A threonine at the start of a helix stood out in this site on a HEAT repeat domain-containing protein from Enterobacterales, because hydrogen bonds from the antibody's CDR-L3 loop converged on it. The binder was an Fv, made of a heavy and a light variable domain. All structures and binding changes here were predicted by computation, and none was measured.

Target sequence: MSTTAISRLVDLTRDTNNDVKTAAIYALGESGYKTTATISRLTDLTRDINNDVKIAAIKALGRILRPDTATH

Starting Fv: VH: QVQLVQSGAEVKKPGASVKVSCKASGYTSNTYLMNWMRQAPGQGLEWMGWILVPLRVTKYADKFQGRVTFTLDTSISTAYMELSRLRSDDTAVYYCARLDLPTLRGLQYWGQGTLVTVSS VL: DVVMTQSPLSLPVTLGQPASISCRSSQSLLDPEGDNFLHWYLQKPGQSPQLLIYKASNRASGVPDRFSGSGSGTDFTLKISRVEAEDVGVYYCMQTFSLPYTFGQGTKLEIK

Computed backbone of the complex, before any changes:
């Protein structure tokens, strides 16, 4: 079974490089993928010691949880 | 151990609003989803949405969007659900229940329920 | 929306006999890390629901070992090996895989 792009992005949020982490977090926010596991991961990242990672996680949570008016 | 205690039963007229409180004690985790459900008499459970504690990010089920508001008062560890423009089919028992984000083990902790009766 | 379908909706059982409740989801609840985001609850008469099984097969704290859960993806089963009088109530499956969260219709277990 192939790994989804979402699963790879979630893995990249664990990268030791903060620029890679931040890029993966923003990409998750743009993806619209709303699983509870993704919400849990992004919420954990809002507590990251690095401020850029924190800010990215807060923005990604807001974007992912926008009211869904397009899929009715 | 976590306990959730809800406010008492309410009787309302159509068109009014109700605000149900859910006070948490015995915290073991800093992040969780406080979920709200309701159950009409003799019916099943219906998910209304959640508030992400402590960030206050909310998600509402489409059916309640525009009529329901979740809020949080962290100073007293209390979550609130307010439902406006009540009608008779809003008569139900309303529950709060907590989903801890680090573990994702379902709704481990439930309030005792709050009966809201809407009648003319 | 993920639709959760329980069967049977009514389950009369003789004390001491086994019981089995089915829950099917309209889409897979299995995440890439191998967890099924399907949970089982019991609501005893006059009480709040209580968690029995989380993530398809894990018993919650304090739940007797006569309760077991199984299944993956879209098909899940709750089993009670020997029904006791205290097991009476309505059983619900619930998915927390994706928004909105949804419940099955409930299965009312009664002693006949």
């Amino acid at each position: 079974m192939s790994t989804t792009a979402i699963s790879r992005l979630v893995d990249l949020t664990r990268d030791t490089n903060n620029d890679v982490k931040t890029a993966a977090i923003y990409a998750l926010g743009e993806s619209g993928y709303k699983t509870t596991a993704t919400i849990s991961r992004l919420t954990d990242l809002t507590r990251d010691i690095n401020n850029d990672v924190k800010i990215a996680a807060i923005k990604a949570l807001g974007r992912i949880l926008r009211p869904d008016t397009a899929t009715h | 151990q976590v306990q959730l205690v809800q406010s008492g039963a309410e009787v309302k007229k159509p068109g009014a609003s109700v605000k149900v409180s859910c006070k948490a004690s015995g915290y073991t985790s800093n992040t969780y989803l406080m979920n709200w459900m309701r159950q009409a008499p003799g019916q099943g459970l219906e998910w209304m949405g959640w508030i992400l504690v402590p960030l206050r990010v909310t998600k509402y089920a489409d059916k309640f969007q525009g009529r329901v508001t979740f809020t949080l008062d962290t100073s007293i560890s209390t979550a609130y659900m307010e439902l406006s423009r009540l009608r008779s089919d809003d008569t139900a028992v309303y529950y709060c229940a907590r989903l801890d984000l680090p573990t994702l083990r379902g709704l481990q902790y439930w309030g005792q329920g709050t009966l809201v009766t809407v009648s003319s | 929306d993920v639709v959760m379908t329980q069967s049977p909706l009514s389950l009369p059982v003789t004390l001491g006999q086994p019981a089995s409740i089915s829950c099917r989801s309209s889409q897979s609840l299995l995440d890439p890390e191998g967890d099924n985001f399907l949970h089982w609850y019991l609501q005893k008469p006059g009480q709040s629901p209580q968690l029995l099984i989380y993530k398809a097969s894990n018993r919650a704290s304090g739940v007797p070992d006569r309760f077991s859960g199984s299944g993956s993806g879209t098909d899940f089963t709750l089993k009670i090996s020997r029904v006791e009088a205290e097991d009476v109530g309505v059983y619900y499956c619930m998915q927390t895989f994706s928004l909105p969260y949804t419940f099955g219709q409930g299965t009312k277990l009664e002693i006949k």

Numbering ran sequentially along each chain, and antibody residues are marked heavy or light. Each design was compared with the parent sequence, meaning the best one up to that point.

Under the light Leu99Tyr mutation, interaction with the target was predicted to be strongly disfavoured. This CDR-L3 leucine had only grazed target Lys34, Ile39 and Leu65, and with tyrosine the model found no reliable placement for the antibody. The space beside those residues may have been too small for a ring and its hydroxyl.

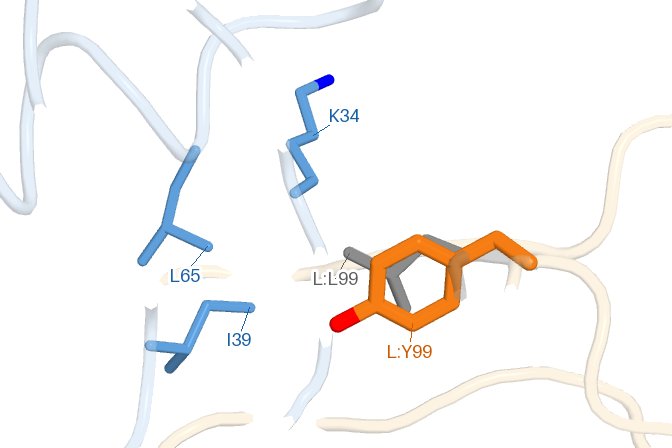
Light Leu99Tyr, with the old side chain in gray, the new one in orange, and target Lys34, Ile39 and Leu65 in blue. Throughout, dashed lines are the polar contacts of just the one model drawn; the text counts only contacts that most of the models share.

When it came to light Glu33Leu, modelled binding got much worse. The CDR-L1 glutamate had formed a salt bridge with target Arg14, which leucine could not make, and the variant's pose was uncertain. Either the lost charge or a greasy side chain in polar surroundings could have been responsible.

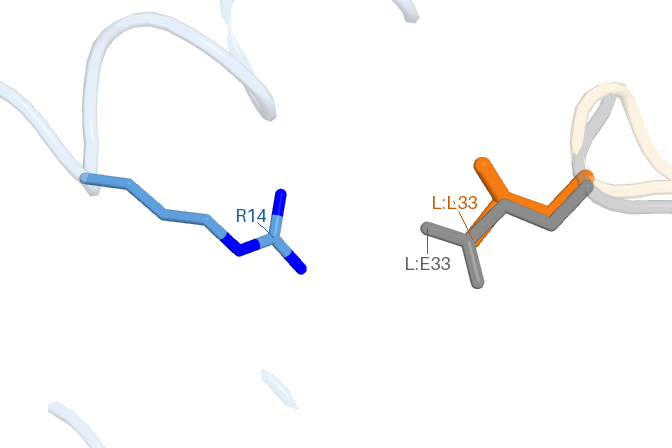
Light Glu33Leu, overlaid on the parent pose, beside target Arg14.

Heavy Trp50Arg was evaluated next, and the result was a far looser predicted binder than the parent sequence. The CDR-H2 tryptophan had rested against target Ile39 and Leu65, whereas arginine gave no trustworthy complex. A flexible, charged side chain was probably a poor substitute for a broad ring on this hydrophobic patch.

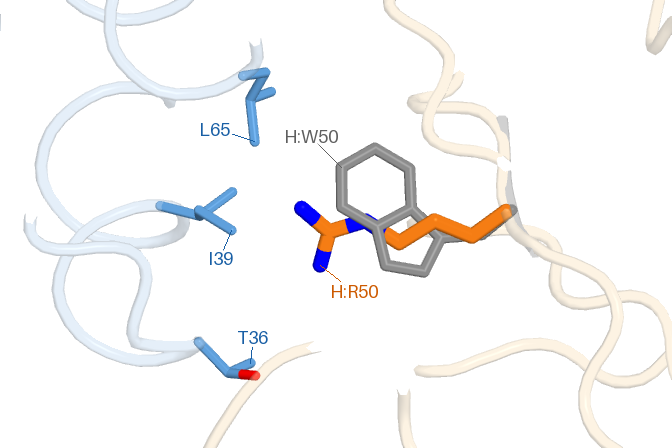
Heavy Trp50Arg, overlaid on the parent pose, with target Thr36, Ile39 and Leu65.

From what the model said, heavy Leu101Asn likely diminished binding. In CDR-H3, the leucine had packed against target Ser40 and Thr43, with a backbone hydrogen bond to Ser40. The variant could not be placed with confidence. Although asparagine might seem a match for these hydroxyl-bearing residues, nonpolar packing apparently suited them better.

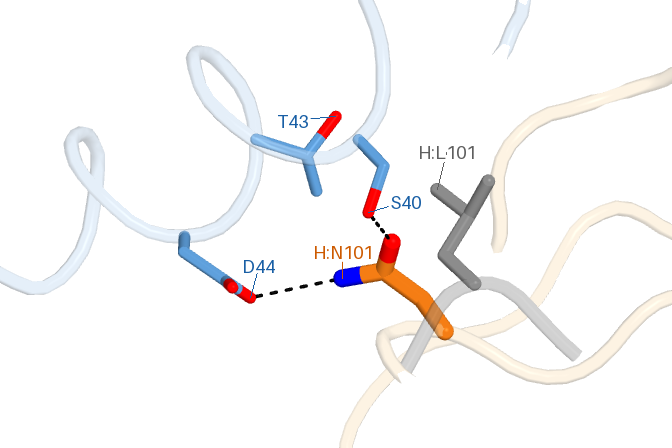
Heavy Leu101Asn near target Ser40, Thr43 and Asp44.

Basically, heavy Leu55Phe pushed predicted binding sharply downward. This CDR-H2 leucine had made only glancing contact with target Thr43, Thr46 and Leu61, and phenylalanine left the binding mode unresolved. Loose contact did not seem to mean that there was room for a rigid ring.

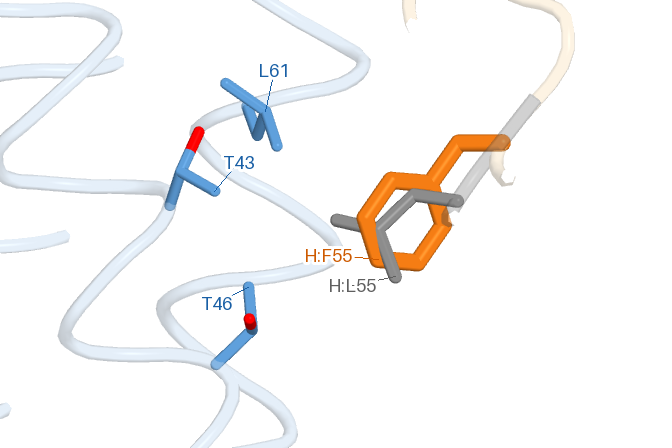
Heavy Leu55Phe with target Thr43, Thr46 and Leu61.

Taken on its own, light Ser98Trp appeared to disfavour binding heavily in the model. The small CDR-L3 serine had brushed the target loop at Lys34 and Thr35, and no dependable pose emerged with tryptophan. Its bulk may have disturbed the neighbouring backbone hydrogen bonds from light Thr96 and Phe97 to target Thr36.

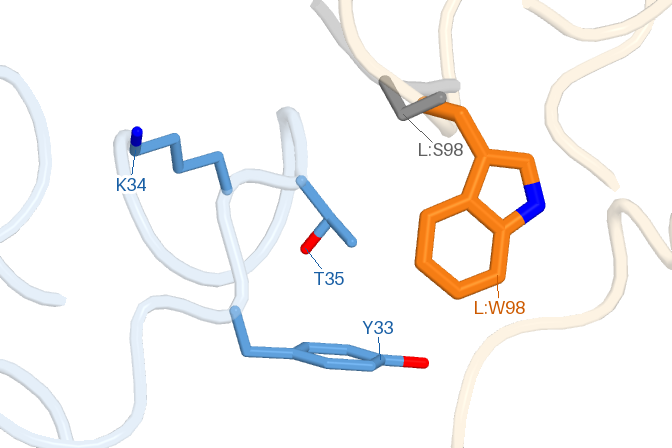
Light Ser98Trp beside target Tyr33, Lys34 and Thr35.

Under heavy Leu52Phe, the interaction was computed to be disfavoured. The CDR-H2 leucine had leaned on target Thr43, while the phenylalanine complex was too uncertain to read. Both side chains are hydrophobic, so size or shape was the likelier problem.

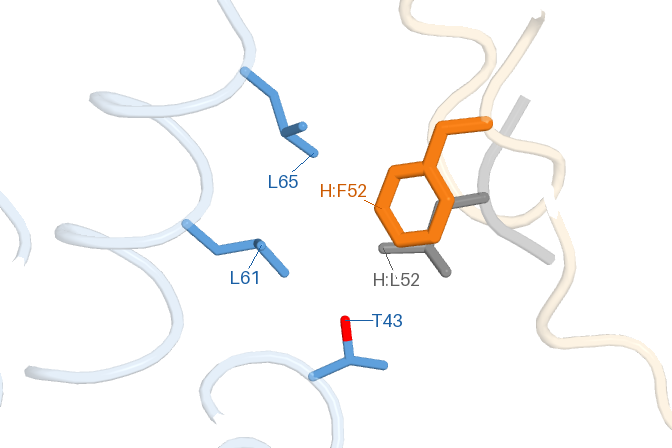
Heavy Leu52Phe with target Thr43, Leu61 and Leu65.

As for light Pro32Gln, predicted binding stayed about where it was. The CDR-L1 proline had sat against target Ser7, and glutamine did the same. The proline ring thus seemed dispensable, but a longer polar side chain picked up no further partner, and the mutation was not kept.

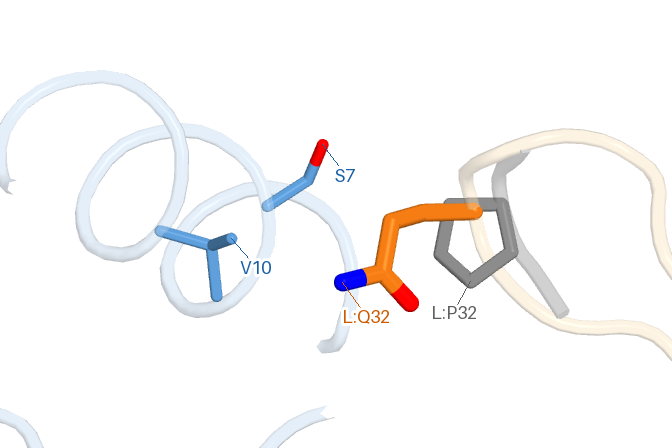
Light Pro32Gln near target Ser7 and Val10.

It was light Glu33Arg that was evaluated next, and the design was predicted to bind about as tightly as the parent sequence. The salt bridge to target Arg14 gave way to two positive charges close together, so the contacts did not explain the tolerance. Set beside the leucine result, this suggested that a long, hydrophilic side chain mattered more here than the salt bridge itself. Glutamate stayed.

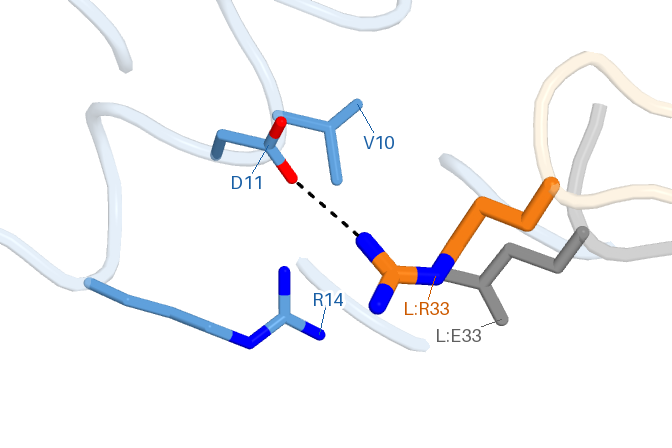
Light Glu33Arg with target Val10, Asp11 and Arg14.

According to the model, light Pro32Glu likely had little effect on binding. Like proline and glutamine, glutamate lay against target Ser7. A negative charge here seemed neither to help nor to hurt, and the parent sequence was unchanged.

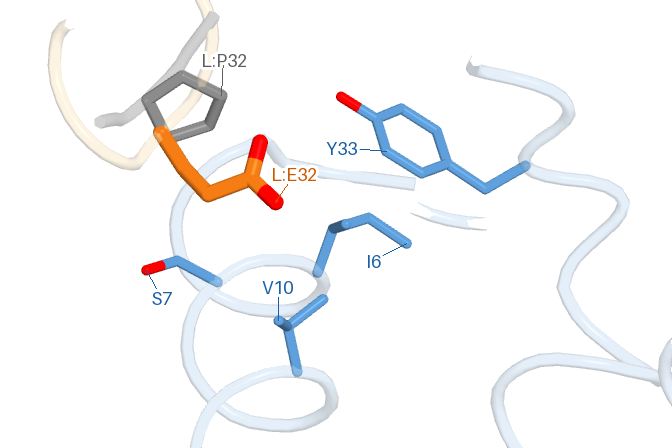
Light Pro32Glu with target Ile6, Ser7, Val10 and Tyr33.

In short, heavy Leu101Val drove computed binding far downward. The leucine's packing against target Ser40 and Thr43 and its backbone hydrogen bond gave way to an unreliable pose. Valine is nonpolar too, but it is shorter and branches next to the backbone. Together with the asparagine design, this pointed to a need for leucine's reach and shape as well as its hydrophobicity.

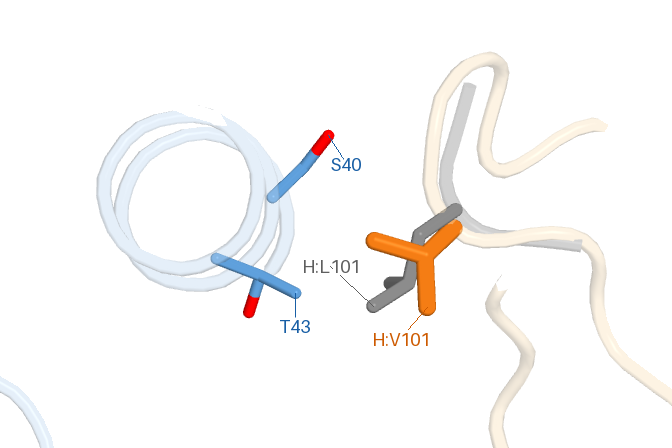
Heavy Leu101Val, overlaid on the parent pose, with target Ser40 and Thr43.

By itself, light Tyr101Leu appeared to weaken predicted binding greatly. The CDR-L3 tyrosine had been hydrogen-bonded to target Thr36, and the model could not settle on a complex for the variant. Leucine lacks both the hydroxyl and the ring, so either loss could have mattered.

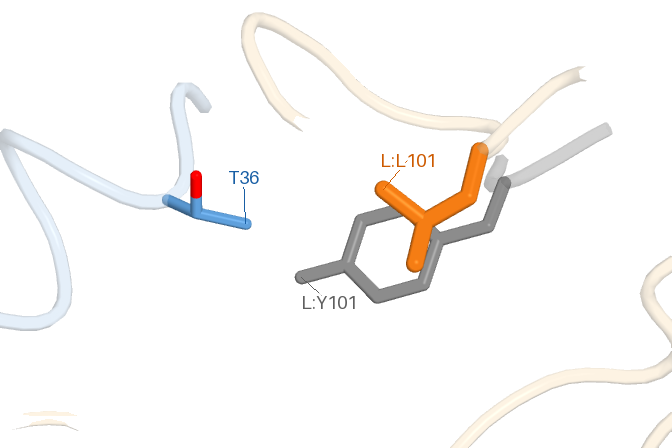
Light Tyr101Leu beside target Thr36.

Under light Pro32Val, interaction with the target was predicted to be strongly favoured. Where proline had met only target Ser7, valine also packed against Thr3, Ile6 and Tyr33. Its compact, nonpolar branches probably fitted this partly hydrophobic patch in a way that proline, glutamine and glutamate had not. Elsewhere, light Glu33 gained contact with target Val10, while heavy Lys59 lost its close approach to the like-charged target Lys34 and formed a hydrogen bond to the backbone of target Leu65. This design became the parent sequence.

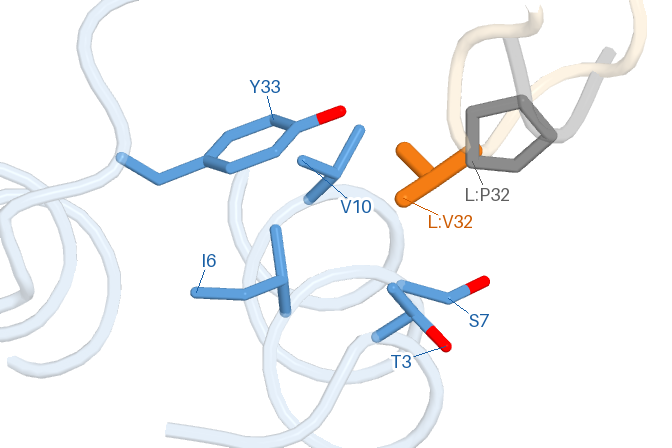
Light Pro32Val with target Thr3, Ile6, Ser7, Val10 and Tyr33.

When it came to heavy Val57Met, modelled binding got better. The CDR-H2 valine had touched target Leu65, and methionine kept that contact while extending to Leu61. A longer, flexible, nonpolar side chain plausibly covered these leucines, a helical turn apart, more fully. The gain came despite losing the new heavy Lys59 hydrogen bond, the contact of light Glu33 with target Val10, and that of heavy Leu104 with target Thr36. The mutation was carried forward.

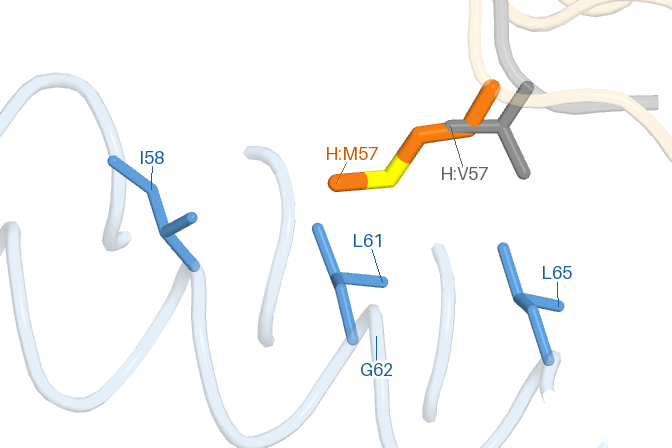
Heavy Val57Met with target Ile58, Leu61, Gly62 and Leu65.

Light Pro100Leu was then evaluated, and it gave a tighter predicted binder than the parent sequence. Neither residue at this CDR-L3 position made consistent contact with the target, so the effect was presumably indirect, perhaps through freeing the loop from proline's backbone constraint. Light Ser98 gained a backbone hydrogen bond to target Thr36, and light Phe37 came to rest on target Ala37. Against that, heavy Trp50 lost contact with target Ile39, and light Glu33 came near the like-charged target Asp11. The mutation was kept.

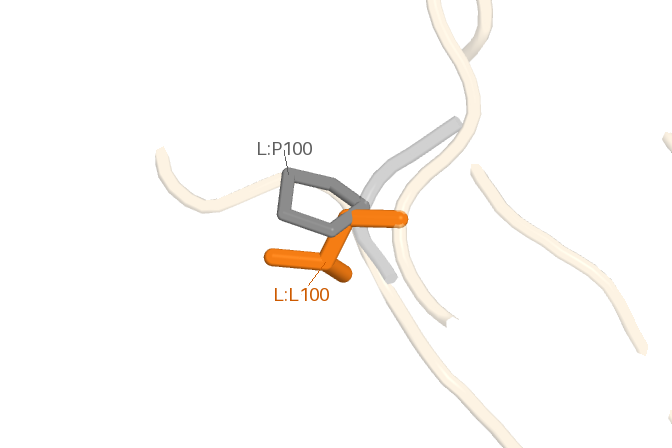
Light Pro100Leu, with no target residue close enough to be drawn.

The best design combined light Pro32Val, heavy Val57Met and light Pro100Leu, and was predicted to bind far better than the starting Fv. Its interface was modelled with confidence, and in that model heavy Lys59 again bonded to the backbone of target Leu65 and light Glu33 again touched target Val10.

Final Fv: VH: QVQLVQSGAEVKKPGASVKVSCKASGYTSNTYLMNWMRQAPGQGLEWMGWILVPLRMTKYADKFQGRVTFTLDTSISTAYMELSRLRSDDTAVYYCARLDLPTLRGLQYWGQGTLVTVSS VL: DVVMTQSPLSLPVTLGQPASISCRSSQSLLDVEGDNFLHWYLQKPGQSPQLLIYKASNRASGVPDRFSGSGSGTDFTLKISRVEAEDVGVYYCMQTFSLLYTFGQGTKLEIK

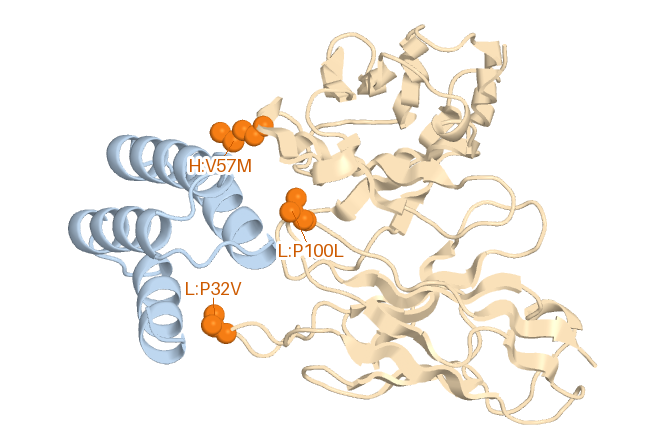
The final complex, with the target in pale blue, the antibody in pale orange, and side chains that differ from the start as orange spheres.

Overall, the predictions favoured a binder that held target Thr36 with hydrogen bonds and covered the surrounding helices with closely sized nonpolar side chains. The bonds came from the backbone of light residues 96 to 98 and from light Tyr101, with leucine preferred over proline at light 100. The hydrophobic patch of target Ile39, Leu61 and Leu65 was best served by tryptophan at heavy 50, methionine at heavy 57 and leucine at light 99. Target Ser40 and Thr43 suited leucine at heavy 101, and the patch around target Ile6 and Tyr33 suited a compact valine at light 32. Near target Arg14, light 33 accepted a long side chain of either charge.

The predictions argued against aromatic bulk at light 98 and 99 or heavy 52 and 55, even where existing contact was slight. They also disfavoured arginine at heavy 50, a shorter or polar residue at heavy 101, and leucine in place of the polar side chains at light 33 and light 101.